# Side-chain substitutions in a nanobody against ribosomal RNA small subunit methyltransferase D

The target was ribosomal RNA small subunit methyltransferase D from Gammaproteobacteria.

Target sequence: MSPRPPKPVPAASAGTGRPPLGQVRIIAGRWRGSKLPVLDLPGLRPSSDRLRETLFNWLQPVLPGARVLDLFAGSGALGFEAASRGAAQVDLVEQSAAAVTALRASALRLAGDPPEGISVHAADALAWLADPGRGPFDIAFVDPPFNAALWTPALAALAPRLAAGAFVHVESPNAQAAIVPVGWRLHREIRSREAHLGLYRVEPA

Starting nanobody, numbered sequentially along the chain: QLQLVESGGGLVQAGGSMRLSCAASRNIEFDWVGWHRQAPGKQRELVAKIWLASTLYADSVKGRFTISRDNTKNTVYLQMNSLKVEDTAVYYCAAYDFDEDLWYWGQGTQVTVSS

Predicted starting complex, target first:
Amino acid sequence: MSPRPPKPVPAASAGTGRPPLGQVRIIAGRWRGSKLPVLDLPGLRPSSDRLRETLFNWLQPVLPGARVLDLFAGSGALGFEAASRGAAQVDLVEQSAAAVTALRASALRLAGDPPEGISVHAADALAWLADPGRGPFDIAFVDPPFNAALWTPALAALAPRLAAGAFVHVESPNAQAAIVPVGWRLHREIRSREAHLGLYRVEPA
Amino acid sequence: QLQLVESGGGLVQAGGSMRLSCAASRNIEFDWVGWHRQAPGKQRELVAKIWLASTLYADSVKGRFTISRDNTKNTVYLQMNSLKVEDTAVYYCAAYDFDEDLWYWGQGTQVTVSS
Repeated sequence: MSPRPPKPVPAASAGTGRPPLGQVRIIAGRWRGSKLPVLDLPGLRPSSDRLRETLFNWLQPVLPGARVLDLFAGSGALGFEAASRGAAQVDLVEQSAAAVTALRASALRLAGDPPEGISVHAADALAWLADPGRGPFDIAFVDPPFNAALWTPALAALAPRLAAGAFVHVESPNAQAAIVPVGWRLHREIRSREAHLGLYRVEPA
Repeated sequence: QLQLVESGGGLVQAGGSMRLSCAASRNIEFDWVGWHRQAPGKQRELVAKIWLASTLYADSVKGRFTISRDNTKNTVYLQMNSLKVEDTAVYYCAAYDFDEDLWYWGQGTQVTVSS
């Protein structure tokens, strides 16, 4: 007599640990209105809906079919929004095991099993970028925890993985604007009370 | 500012092949460039686009049409194979200028597929 598998229980009621403390909403595209959990972990929270909406309004003409990198994925707010708006492939890089688990659950829920066009990488961002087989990417999001040491090495490691003419979003504290590689042209920018969002274009050599 | 000139259209039998060209007045290597088509009485629809390393195709043309470019000639191509009567339309080249936030369109070239 074969045992039946147990009925699944909701993650929060199963005693599996901490429930999500908050949520971020996908703004537009095929997953509009879907929620992504924001875990109670040390680190940067996603930018406001206003900043994210503005960024994606700028990127909308190029998102369908694009190859996208979300280098410090967190909740996946940027990467999943890009996929929702038609990106063909989104790579989400995240070091926190808890955040990776949540990202993979979100990818399965939104994009199916297997999650077509979404890849979640449990890795350190710099180590992941060191593989010369990465890219080229058409669009990259660089939103590390607010620690000035991460921008310089991350942007240096990212540069050889970008297509010429690619767009790079860089989000940094207002008091400490990120310094971008030579040859990147500021295309658009916006500020909140806490953060500067720059959208740069990688100029061809 | 940006001018786009399509060429290569004409009459072709079903099952045949044809290549359209879109010549640009400046370097468009890093621009979004696409082909749209409009059949009589129908809305204009995107057929294919190319931007940097990525391409996108309408479902109705996947596997039959290929978009490509030659940056030395500032030209984008649409190779159309296994043509069907349903592919009959005016084909337009379009480009998006990111600095101006403007779309530029060519004049169109007629493709007629006869049975």

All structures and changes in binding described here were computed predictions, not laboratory measurements.

## 1. Phe30Gln and Asp99Gln

Applied to the starting design, which served as the first template, Phe30Gln and Asp99Gln were predicted to disfavor binding strongly. Phe30, in the binder's CDR1 loop, had rested against target Ala164, Gly165 and Pro204, while Asp99 in CDR3 had formed a salt bridge with target Arg185. The variant could not be placed reliably on the target. Losing either the hydrophobic ring or the negative charge could have been responsible, and neither substitution was kept.

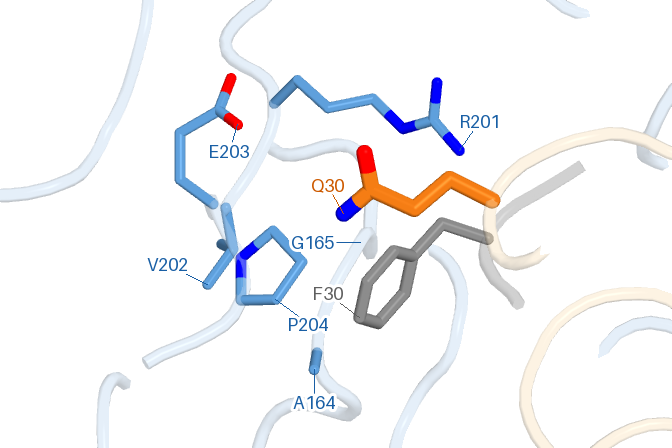
Phe30Gln, with the old side chain in gray, the new one in orange, and target residues including Ala164, Gly165 and Pro204 in blue. These views use one predicted model apiece and draw its polar contacts as dashes; only those that persist from model to model count as bonds in the text.

## 2. Phe30Tyr

Consider next Phe30Tyr, which left predicted binding essentially unchanged. Like phenylalanine, tyrosine lay against target Ala164, Gly165 and Pro204 and made a backbone hydrogen bond to target Arg201. Its added hydroxyl found no new partner, and the template stayed as it was.

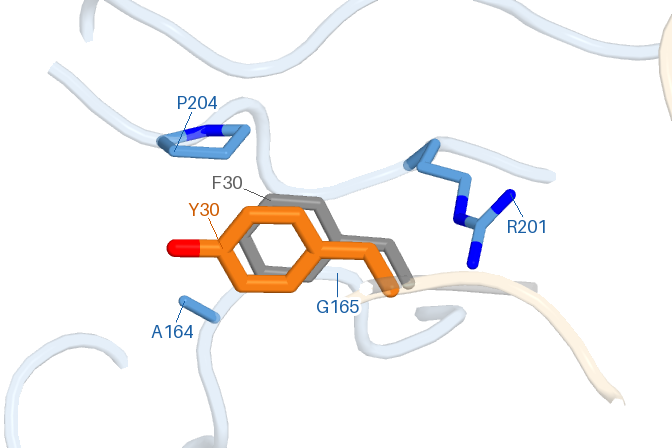
Phe30Tyr beside target Ala164, Gly165, Arg201 and Pro204.

## 3. Phe98Trp

The Phe98Trp variant was predicted to bind far worse than the template. Phe98 in CDR3 had fitted against target Val62 and two strand residues, Phe167 and Arg201. With tryptophan, no dependable model of the complex emerged. Since both side chains are aromatic, the larger ring system was probably a poor fit for the space. Phe98 was retained.

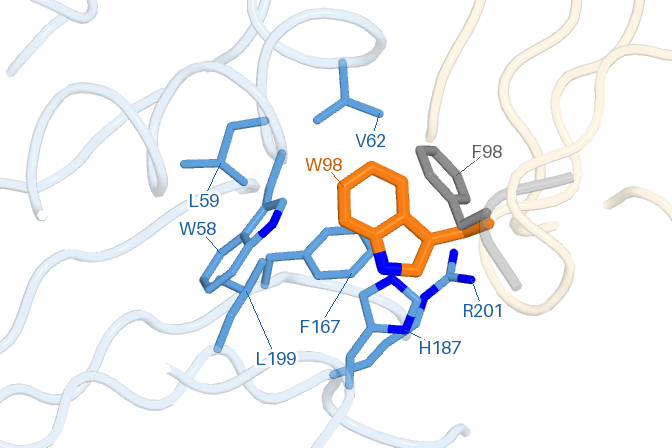
Phe98Trp among target residues including Val62, Phe167 and Arg201.

## 4. Ser54Asp and Tyr96Trp

The binder was changed by Ser54Asp and Tyr96Trp, and a large impairment of predicted binding followed. Ser54 in CDR2 had hydrogen-bonded to the backbone of target Gly65, and Tyr96 in CDR3 had leaned on target Pro61. The variant's position on the target was uncertain. A new negative charge near target Asp138 and a bulkier ring at Pro61 were both plausible causes, but they could not be separated. Both substitutions were discarded.

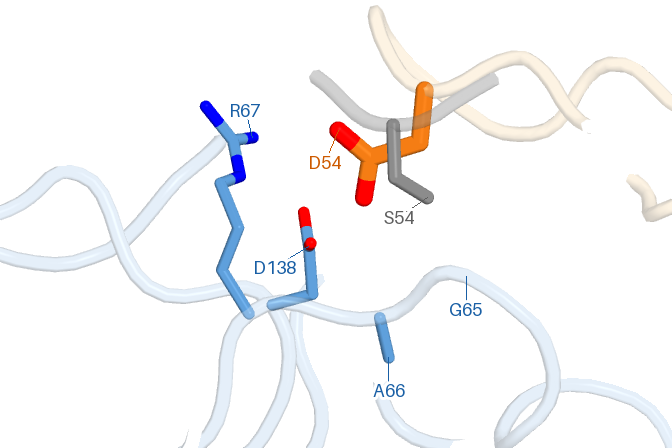
Ser54Asp with target Gly65, Ala66, Arg67 and Asp138.

## 5. Asp101Glu

Asp101Glu yielded a binder expected to grip the target more firmly than the template did. This CDR3 residue formed a salt bridge with Arg188, on a target strand, both before and after the substitution. Glutamate carries the same charge on a side chain one methylene longer, which may have let it meet the arginine with better geometry. This variant became the template.

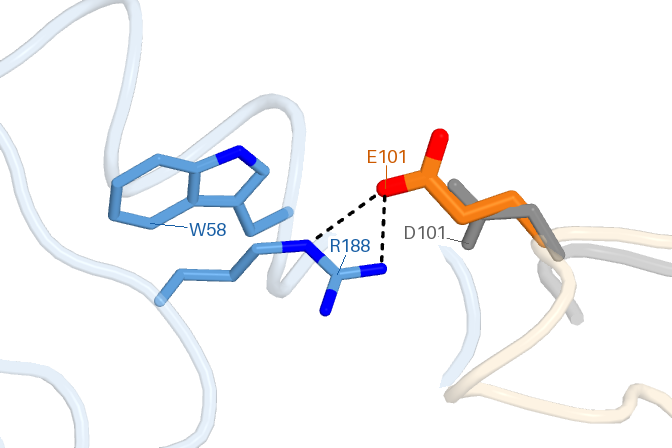
Asp101Glu near target Trp58 and Arg188.

## 6. Phe30Tyr and Glu100Asp

Under Phe30Tyr and Glu100Asp, modelled binding was preserved. In the new template, binder Phe30 touched target Ala164 and Pro204, and tyrosine extended that contact to Gly165. Binder position 100 made no consistent contact with the target as either acid, which may explain why shortening it was tolerated. Neither substitution was carried forward.

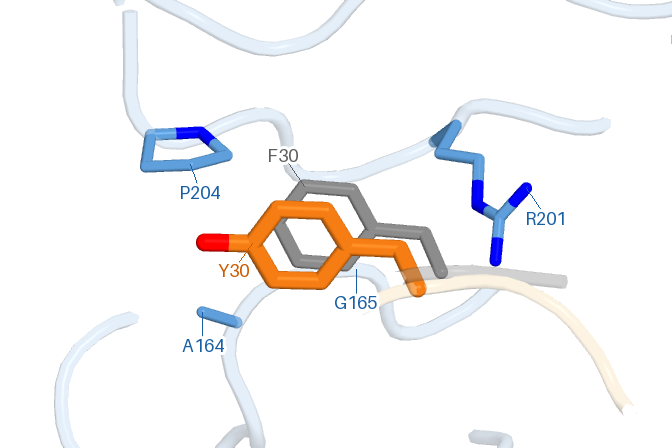
Phe30Tyr with target Ala164, Gly165, Arg201 and Pro204.

## 7. Trp51Leu

Introduced into the template, Trp51Leu disfavored predicted binding. Trp51 in CDR2 had spanned target Val62, Asp138, Ile139 and Phe167, whereas leucine reached only Val62. Binder Trp32 also lost its contact with target Val62, as did binder Leu52 with target Ala166. Hydrophobicity alone seemed insufficient at a site where the broad indole ring had linked several segments of the target. Trp51 stayed.

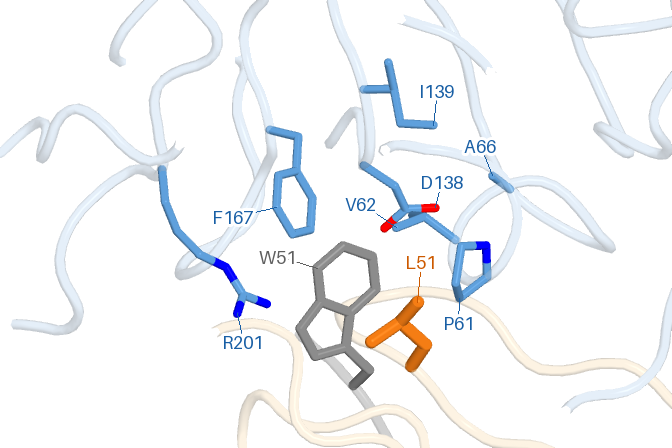
Trp51Leu among target residues including Val62, Asp138, Ile139 and Phe167.

## 8. Phe30Leu and Lys49Arg

Take next Phe30Leu with Lys49Arg, a pair that hurt predicted binding. Binder Leu30 kept the backbone hydrogen bond to target Arg201 and the contact with Pro204, but no longer reached Ala164. Arg49 in CDR2 bonded to the backbone of target Pro64, as lysine had. Nearby, binder Leu52 lost contact with target Asp138 and Ala166, and binder Ser54 lost a hydrogen bond to that same aspartate, suggesting that CDR2 had shifted. The pair was rejected.

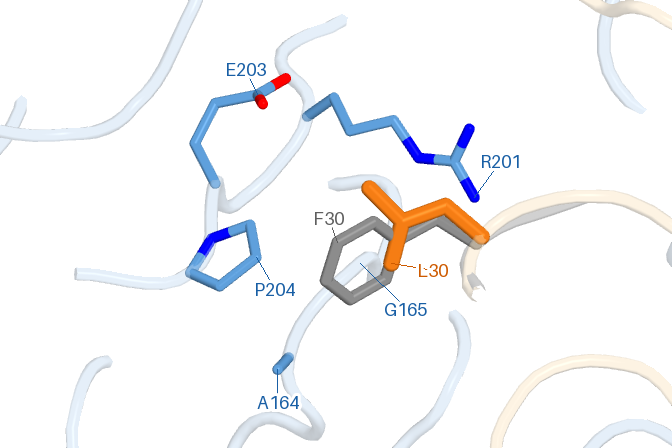
Phe30Leu with target Ala164, Gly165, Arg201, Glu203 and Pro204.

## 9. Phe30Leu and Trp51Tyr

The variant carrying Phe30Leu and Trp51Tyr was computed to bind far worse. It had no reliable placement on the target, so its contacts could not be compared. Two aromatic contact residues had been made smaller at once. The result was consistent with the sensitivity of binder position 51 in variant 7, but did not isolate it. The template was unchanged.

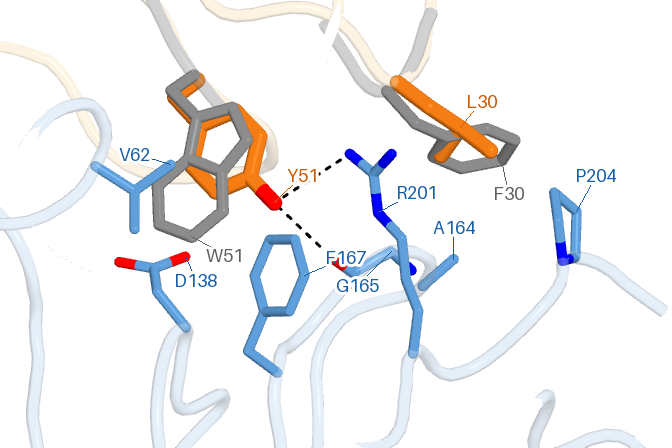
Trp51Tyr and Phe30Leu with target residues including Val62, Asp138, Phe167 and Pro204.

## 10. Phe30Leu

When the binder was changed by Phe30Leu alone, there was no net effect on predicted binding. Leucine again gave up target Ala164 while keeping Pro204 and the backbone hydrogen bond to Arg201. The losses in variants 8 and 9 therefore probably arose from Lys49Arg and Trp51Tyr, either alone or in combination with the leucine. The template kept Phe30.

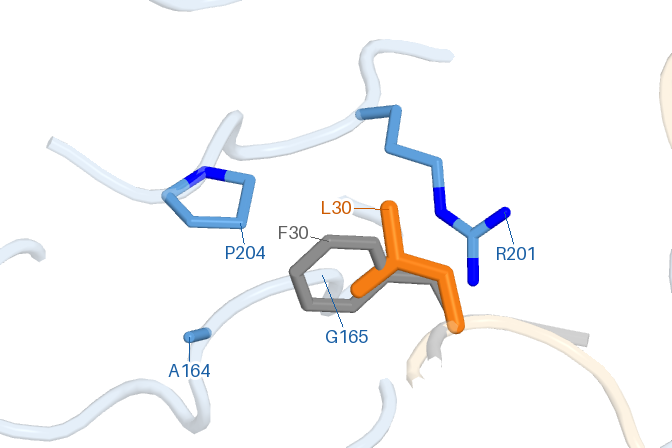
Phe30Leu beside target Ala164, Gly165, Arg201 and Pro204.

## 11. Lys49Leu

Lys49Leu produced a binder predicted to hold the target far less firmly. Binder Lys49 had donated a hydrogen bond to the backbone of target Pro64, which a leucine side chain cannot do, and no credible complex was obtained. Together with variant 8, this suggested that the target loop suited a hydrogen-bond donor of lysine's slender shape. Lys49 was retained.

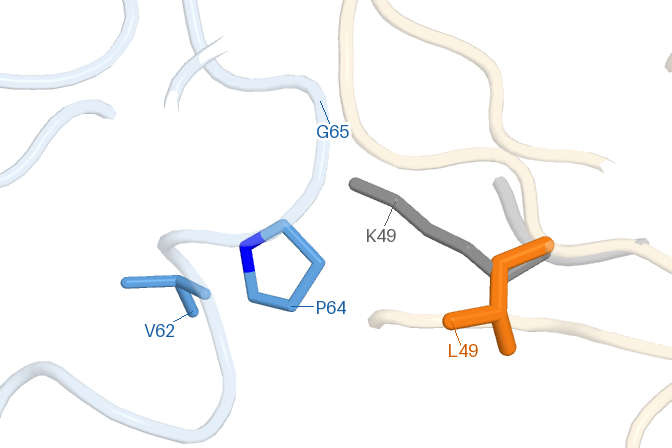
Lys49Leu near target Val62, Pro64 and Gly65.

## 12. Phe30Tyr and Ala53Thr

With Phe30Tyr and Ala53Thr, predicted binding was improved. Ala53 in CDR2 had only grazed target Asp138. Threonine hydrogen-bonded to it through both backbone and side chain and also rested against target Pro136, while binder Ser54 gave up its own bond to Asp138. Binder Tyr30 added contact with target Gly165.

Because Phe30Tyr had been neutral alone in variant 2, threonine was the likelier source of the gain, although it was never tested by itself. Both substitutions entered the template.

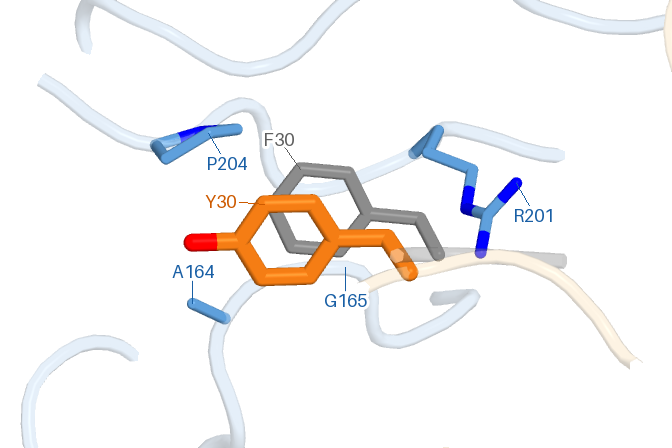
Phe30Tyr alongside target Ala164, Gly165, Arg201 and Pro204.

## 13. Tyr30Leu

Applied to this template, Tyr30Leu was neutral for predicted binding. Leucine lost target Ala164 but retained Gly165, Pro204 and the backbone hydrogen bond to Arg201. Binder position 30 thus appeared to accept a sizeable hydrophobic side chain whether or not it was aromatic. Tyr30 remained.

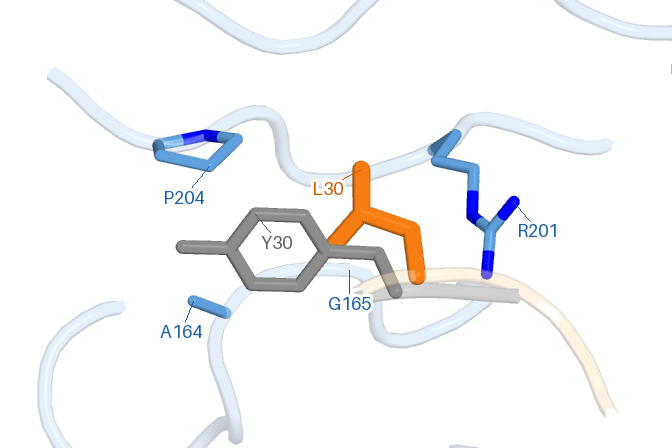
Tyr30Leu with target Ala164, Gly165, Arg201 and Pro204.

## 14. Trp32Ala

Consider now Trp32Ala, which greatly helped predicted binding. Trp32 in CDR1 had hydrogen-bonded to the backbone of target Pro61 and pressed against Val62, whereas alanine only brushed Val62. Binder Lys49 gained a hydrogen bond to the Pro61 backbone, and binder Asp99 lost one to target His187.

The bulky indole may have crowded this target loop and occupied a backbone site better served by lysine. A residue that makes contacts is not necessarily the best occupant of its position. This variant became the template.

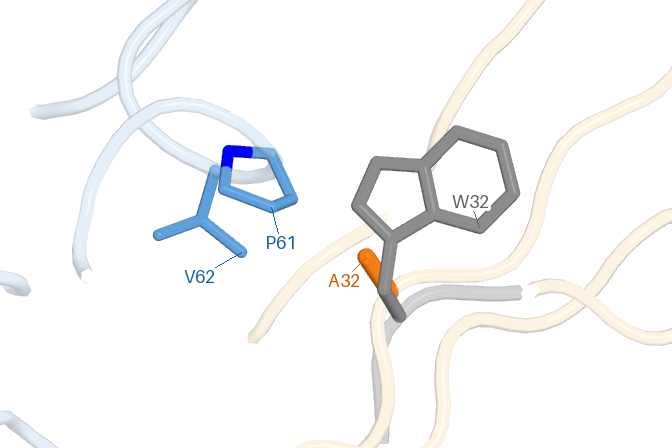
Trp32Ala beside target Pro61 and Val62.

## 15. Ser54Leu

The Ser54Leu variant was predicted to bind far worse than the template. Leucine lay against target Gly65 and Ala66, but serine's hydrogen bond to the Gly65 backbone was gone. Nonpolar contact apparently could not replace a small hydroxyl group paired with the loop's polar backbone. Ser54 was kept.

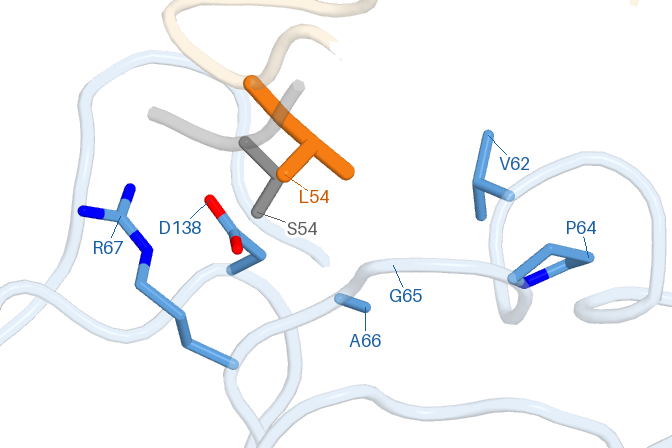
Ser54Leu among target residues including Gly65, Ala66 and Asp138.

## 16. Ser54Asn and Leu56Gly

Changing the binder by Ser54Asn and Leu56Gly led to a severe impairment of computed binding. Asparagine touched target Gly65 and hydrogen-bonded to Asp138, but lacked the bond to the Gly65 backbone. Glycine removed the side chain with which binder Leu56 had covered target Pro64.

Binder Lys49 now lay against that proline and lost its bond to target Pro61, while binder Leu52 lost target Ala163. Either substitution could have unsettled CDR2, and neither was adopted.

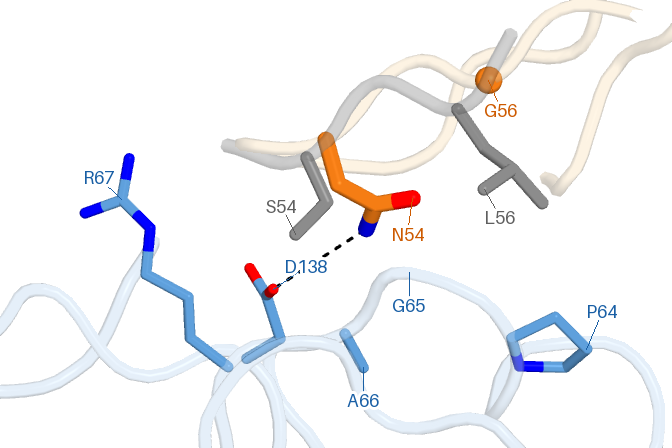
Ser54Asn and Leu56Gly with target Pro64, Gly65, Ala66, Arg67 and Asp138.

## 17. Leu52Tyr

Leu52Tyr gave a binder expected to grip the target much less firmly. Leu52 in CDR2 had nestled among target Asp138, Ala163, Gly165 and Ala166, but tyrosine contacted only Ala164 and Gly165. Binder Tyr30 lost target Ala164, and binder Thr53 lost both its contact with target Pro136 and its backbone hydrogen bond to Asp138. The longer, rigid ring probably failed to fit leucine's niche and displaced its neighbors. Leu52 was retained.

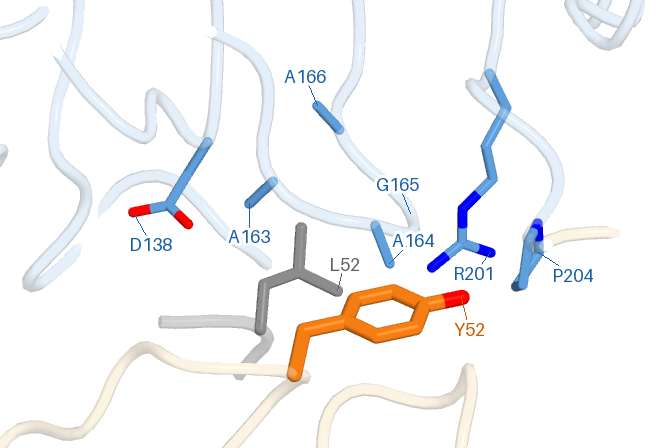
Leu52Tyr among target residues including Asp138, Ala163, Ala164, Gly165 and Ala166.

## The final design and the target's preferences

The best design was variant 14, which carried Phe30Tyr, Trp32Ala, Ala53Thr and Asp101Glu. It was predicted to bind far better than the starting nanobody, and its interface was modelled with confidence.

Final sequence: QLQLVESGGGLVQAGGSMRLSCAASRNIEYDAVGWHRQAPGKQRELVAKIWLTSTLYADSVKGRFTISRDNTKNTVYLQMNSLKVEDTAVYYCAAYDFDEELWYWGQGTQVTVSS

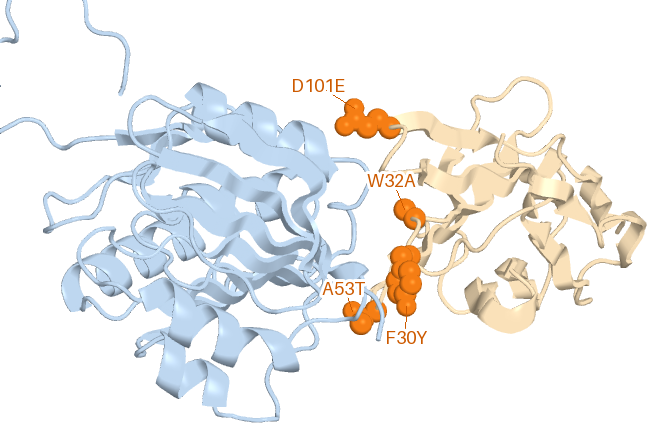
The final complex, with the target in pale blue, the binder in pale orange and the side chains that differ from the start as orange spheres.

The predictions favored an interface carried largely by CDR2. Its hydrophobic part comprised a broad Trp51 across target Val62, Ile139 and Phe167, a compact Leu52 against the target segment from Ala163 to Ala166, and Leu56 on target Pro64. Its polar part paired Lys49 with the backbone of target Pro61 and Pro64, Thr53 with target Asp138, and a small Ser54 with the backbone of target Gly65.

In CDR3, the favored design placed Phe98 against target Val62, Phe167 and Arg201, and Tyr96 on target Pro61. Acids at binder positions 99 and 101 met target Arg185 and Arg188, with glutamate preferred at 101. In CDR1, alanine was much preferred to tryptophan at position 32, while position 30 accepted phenylalanine, tyrosine or leucine.

The binder changes that the predictions most clearly disfavored were larger side chains at positions 52 and 98, a smaller one at 51, and leucine in place of the hydrogen-bonding residues at 49 and 54.